Designing a minibinder against a bacterial methyltransferase domain-containing protein

The starting design is a 64-residue minibinder with four helices. It lays mainly its second and fourth helices against the target, a bacterial methyltransferase domain-containing protein.

Starting binder: MERFDIEEFFETPEFKRFVVRQAELLKENDPRLARLDPKEALERVLEVSKQQVRQIVEQFRDDD

Target: MPNNQQFKLKTKFIGTRDVHEYRQTIGTWVSELDTVLEIGCEWGTTTVQIAPACSRVVGTDVSANCIDRARREHPECEFAVLDAFDVRAAADLASELDIERFSKIYIDMSGLSGYRSLLDTISLLTMYATVLRPEAIVIKSASLKHFANLCQPWRGHDGVSIKSRRQPAGD

Binder helix 2 meets the target's helix around S123 and M127, while helix 4 runs from target F7 past F13 to F147. The binder's N-terminal loop lies beside target L150 and C151.

Every structure here is computed, and every verdict on binding comes from a prediction rather than a measurement. Each variant is made from the best binder so far, called the template, and is compared with it.

Q: How does a variant with F4D and F9N fare?

A: It scores far below the template. Binder F4, in the N-terminal loop, rests on target F147, L150 and C151, and binder F9, in helix 1, on target L119, I122 and F147. The variant cannot be placed reliably. Small polar side chains probably suit this greasy surface poorly, though neither edit is tested alone.

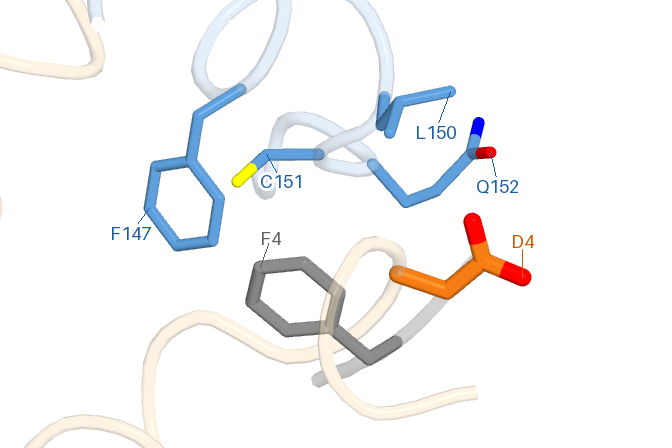
F4D near target F147, L150 and C151, with the old side chain gray, the new one orange and target residues blue. Only one of the repeated predictions is pictured each time, with dashes for its possible hydrogen bonds; a bond that most other predictions lack is treated as absent in the text.

Q: What about R32I with I56V?

A: The pair is computed to be unfavorable. In binder helix 3, R32 hydrogen-bonds to the backbone of target Q6 and touches F7. In helix 4, I56 sits against target F13 and L125. With no dependable model of the new complex, the cost could lie at either site.

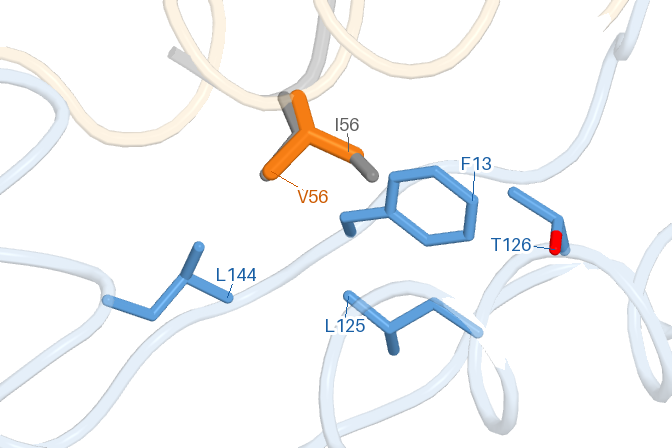
I56V beside target F13 and L125.

Q: Does reversing a charge in helix 4 with R44E matter?

A: The variant scores about level with the template, which is retained. Arginine touches target N3, N4 and F7 and hydrogen-bonds to N4. Glutamate keeps only the F7 contact, so the others appear dispensable.

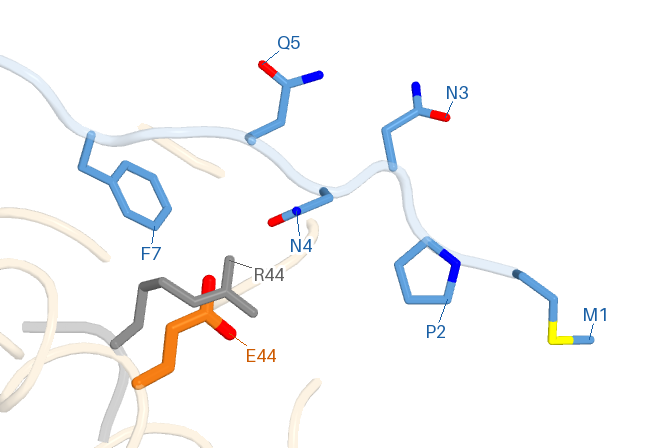
R44E with target N3, N4 and F7.

Q: What does L33Y do in helix 3?

A: It scores far above the template and takes its place. Leucine touches only target F7, whereas tyrosine also reaches T130. Binder R32 gains a hydrogen bond to the backbone of target T130, and binder N29 meets target V87. The larger ring plausibly helps by bridging two parts of the target.

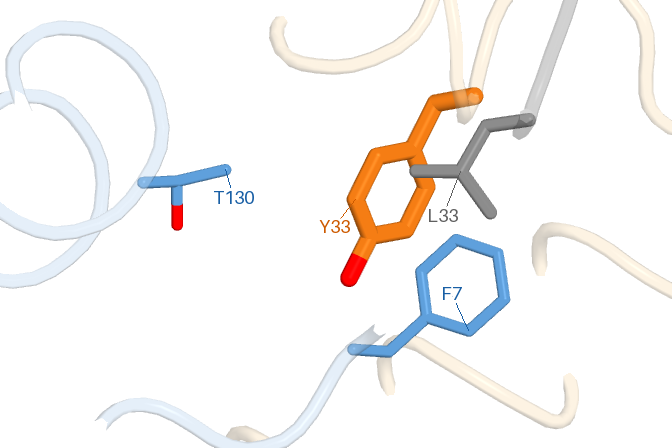
L33Y beside target F7 and T130.

Q: How do N29W and Q59Y fare together?

A: They are computed to be strongly unfavorable. In helix 2, tryptophan trades asparagine's contact with target V87 for R88 and V131. In helix 4, tyrosine hydrogen-bonds to the backbone of target G15 instead of F13. Binder R32 also loses its bond to target T130. The added bulk may disturb the fit, but the two effects cannot be separated.

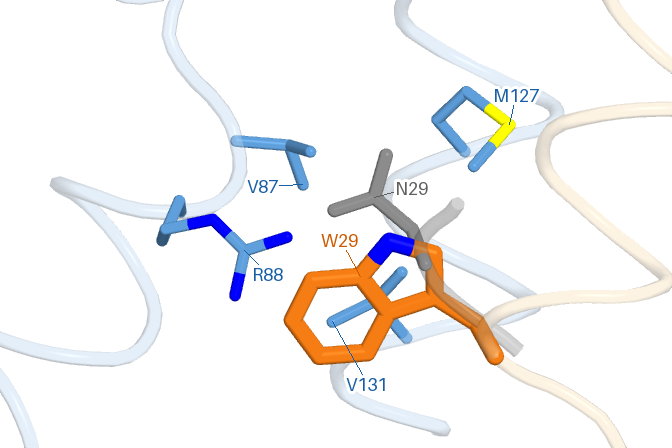
N29W among target V87, R88, M127 and V131.

Q: And F4Y with Q22S?

A: This variant scores far below the template. Tyrosine keeps phenylalanine's packing but loses the backbone hydrogen bond to target Q152. In helix 2, glutamine hydrogen-bonds to target S123, while serine, probably too short to do so, only grazes M127. Either loss could contribute.

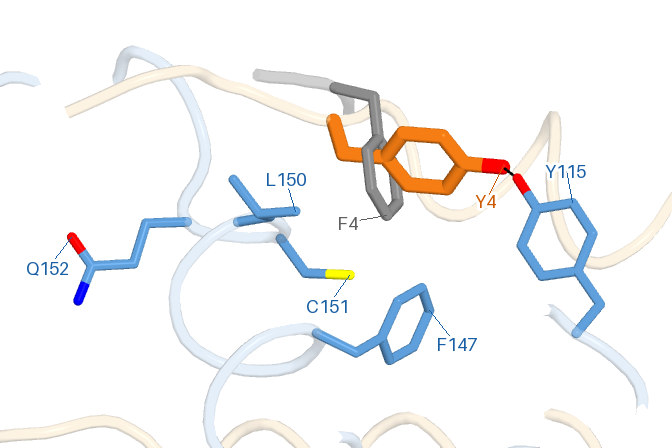
F4Y with target F147, L150, C151 and Q152.

Q: What follows from R3L and D62Y, in the two terminal loops?

A: The result scores below the template. Leucine still touches target L150 and Q152 but cannot make arginine's hydrogen bond to the N149 backbone. Tyrosine meets target H157, giving up aspartate's salt bridges to R17 and K145 and its bonds to N149. Lost polar contacts at either end may be responsible.

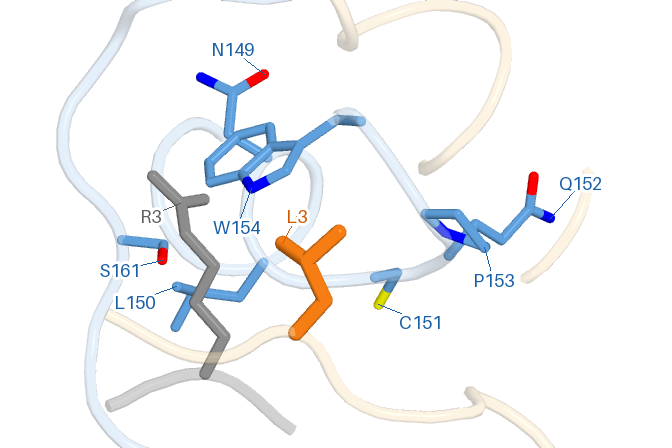
R3L near target N149, L150 and Q152.

Q: How does N29K fare in helix 2?

A: It is computed to be unfavorable. Lysine keeps asparagine's contacts with target V87 and M127, adding a salt bridge to D86 and a backbone hydrogen bond to R88. These gains do not explain the result, although elsewhere binder R3 and I56 lose touch with target L150 and L144, respectively.

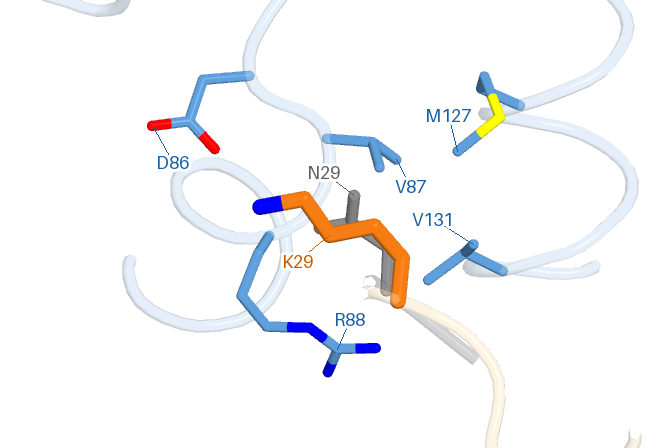
N29K with target D86, V87, R88 and M127.

Q: What is the effect of R61Y, just past helix 4?

A: It scores below the template. Arginine hydrogen-bonds to the backbone of target C151; tyrosine adds a bond to Q152 and lies against C151, Q152 and R165. Next door, however, binder F60 leaves target F13, I14 and I139, which may cost more than the new contacts repay.

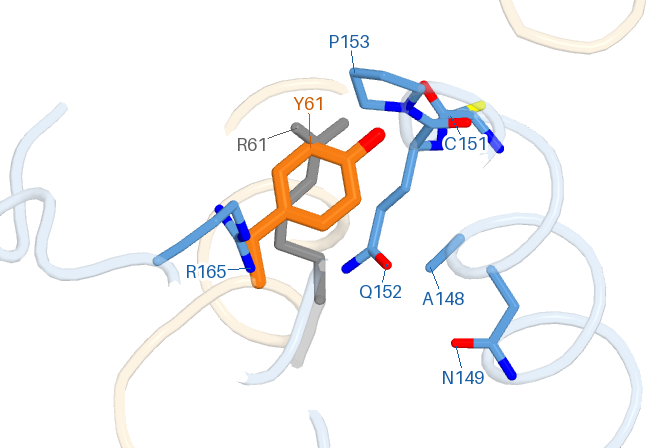
R61Y beside target C151, Q152 and R165.

Q: How does F4I compare?

A: It scores above the template and is carried forward with L33Y. Like phenylalanine, isoleucine nestles against target F147, L150 and C151, keeping the backbone bond to L150 though not to Q152. Binder Q22 gains a hydrogen bond to target T126. A compact, branched hydrophobic side chain may fit this patch more comfortably than a ring.

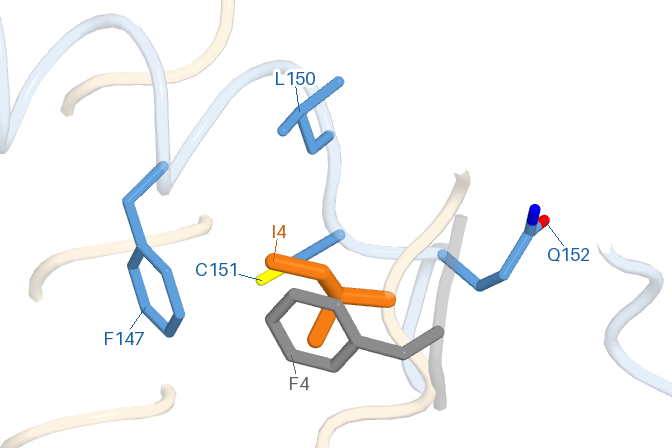
F4I with target F147, L150, C151 and Q152.

Q: What happens when F9Y adds a hydroxyl in helix 1?

A: The edit is computed to be unfavorable. The ring keeps target F147 but loses L119, and binder F18 loses target I122. A salt bridge appears between binder R21 and target D120, but the hydroxyl seems poorly suited to its nonpolar surroundings.

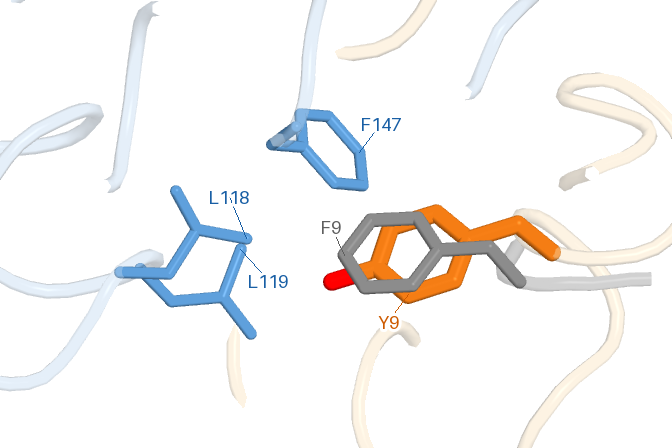
F9Y near target L118, L119 and F147.

Q: What about I4H?

A: Histidine scores below isoleucine. It makes backbone hydrogen bonds with target L150 and Q152, but its side chain keeps only L150, letting go of F147 and C151. Hydrophobic coverage apparently matters more here than the extra bond.

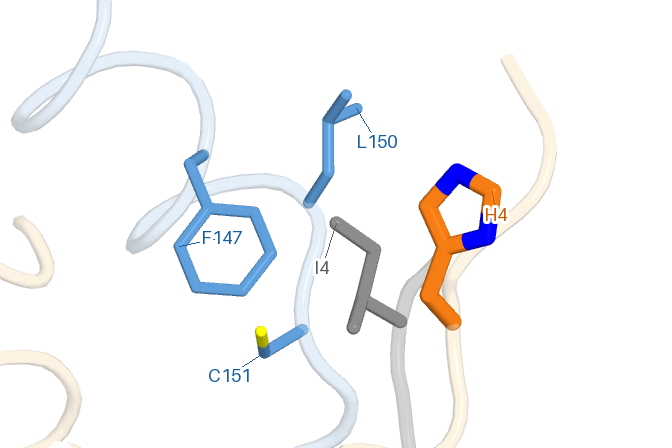
I4H beside target F147, L150 and C151.

Q: How does the combination of D5P and V53W do?

A: It falls far below the template. In the loop, aspartate has no lasting contact, and proline merely brushes target Q152. In helix 4, valine touches target I122, while tryptophan spreads onto L119 and F147 too. Binder I4 loses its packing with target F147, L150 and C151. Crowding by tryptophan or a loop reshaped by proline could account for that.

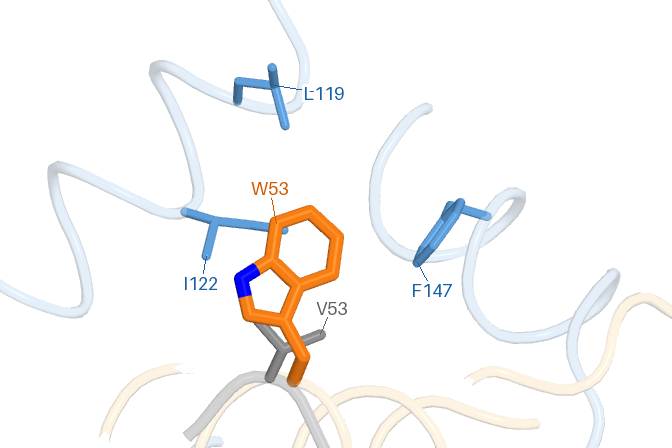
V53W with target L119, I122 and F147.

Q: What does F18K do in helix 2?

A: It is computed to be strongly unfavorable. Phenylalanine covers target L119, I122 and S123; lysine keeps only L119 and forms a salt bridge with D120. Binder Q22 also loses its hydrogen bond to target T126. The charge pair seems a poor substitute for the ring's broad nonpolar face.

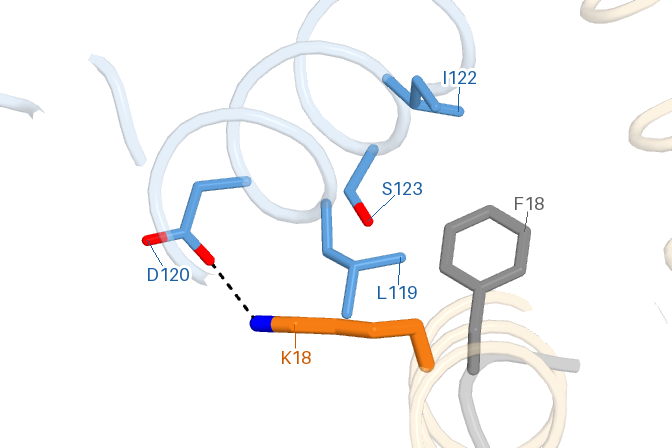
F18K among target L119, D120, I122 and S123.

Q: How do V48E and Q51A fare in helix 4?

A: Together they score above the template, and both are carried forward. Valine only skims target F7 and glutamine has no stable contact, whereas glutamate and alanine both lie against that ring. Binder R32 and R44 release it. The ring may sit better on this stretch of helix, though neither edit can be credited alone.

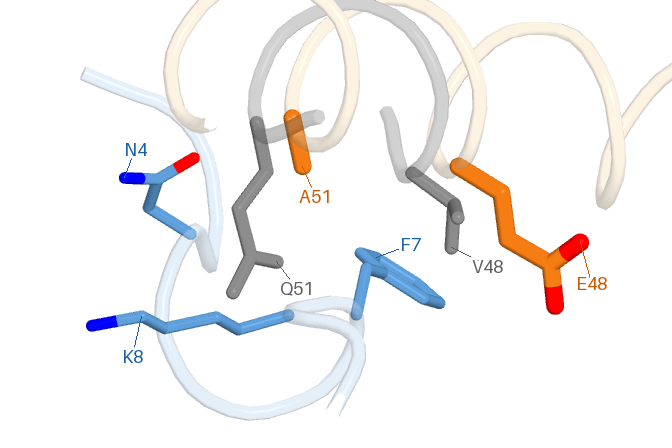
V48E and Q51A near target N4, F7 and K8.

Q: What about L26R with E47D?

A: The variant scores far below the template. In helix 2, leucine rests on target M127 and T130, while arginine scarcely reaches M127. In helix 4, aspartate keeps glutamate's contact with target F7. Binder R32 and Q55 also lose hydrogen bonds to the target's backbone. Putting a charge at a packing site is a plausible cause, but that edit is not isolated.

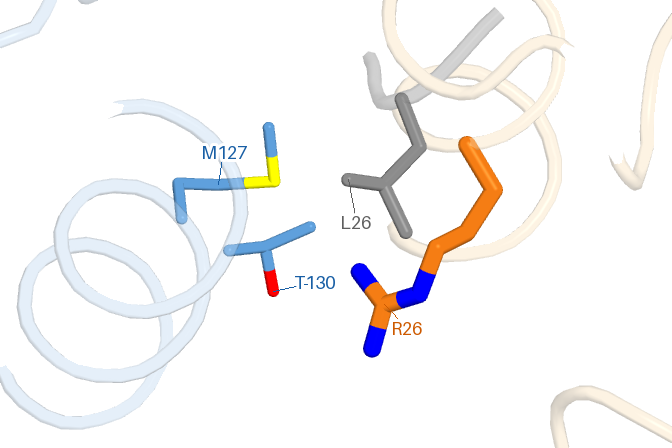
L26R beside target M127 and T130.

Q: How does R61H compare?

A: It is computed to be roughly neutral, and the template stays. Arginine makes only glancing contacts around target C151, while histidine touches and hydrogen-bonds to Q152. Binder D62 loses its salt bridges to target R17 and K145, so gain and loss may cancel.

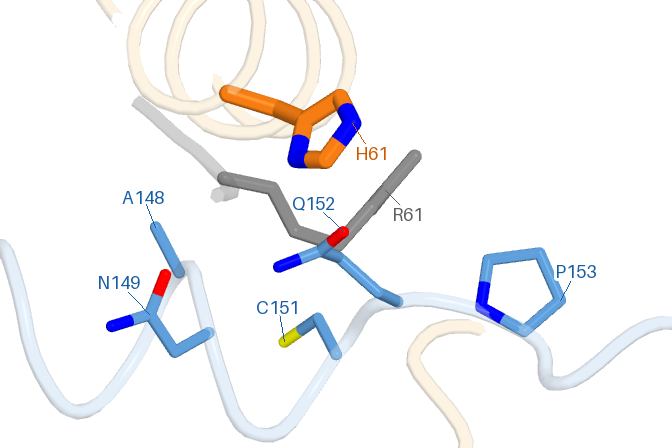
R61H with target N149, C151 and Q152.

The best design overall carries F4I, L33Y, V48E and Q51A. It scores far above the start, and its interface is predicted with confidence.

Final binder: MERIDIEEFFETPEFKRFVVRQAELLKENDPRYARLDPKEALERVLEESKAQVRQIVEQFRDDD

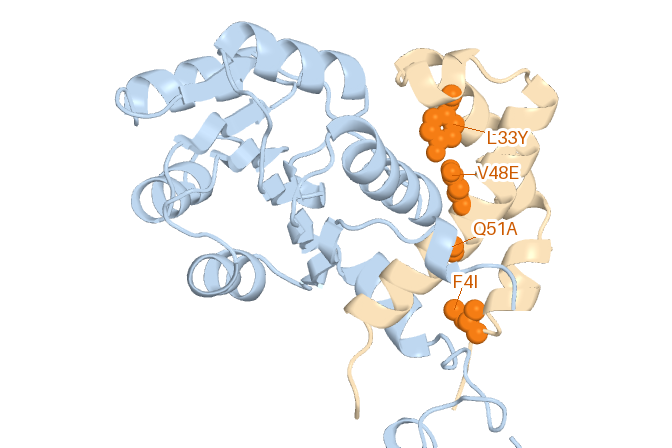
The final complex, with the target pale blue, the binder pale orange and side chains that differ from the start as orange spheres.

The predictions favor a binder that covers this target's nonpolar patches closely. Around target F147, L150 and C151, they prefer isoleucine at binder position 4, supported by binder V57. Along the target helix from L119 to T130, they favor phenylalanine at binder positions 9 and 18 and, judging from paired edits, leucine at 26 and valine at 53. Binder I56 and F60 supply hydrophobic cover around target F13. Near target F7, tyrosine at binder position 33 gives the largest predicted gain, and the binder pair E48 and A51 adds to it.

The favored design also keeps polar links from binder Q22 to target S123 and T126, and from binder D62 to target R17, K145 and N149. Binder positions 44 and 61 tolerate some change. The predictions argue against polar or charged replacements at binder positions 4, 9 and 18, longer or bulkier side chains at 29, and new contacts that come at the expense of packing by binder I4 or F60.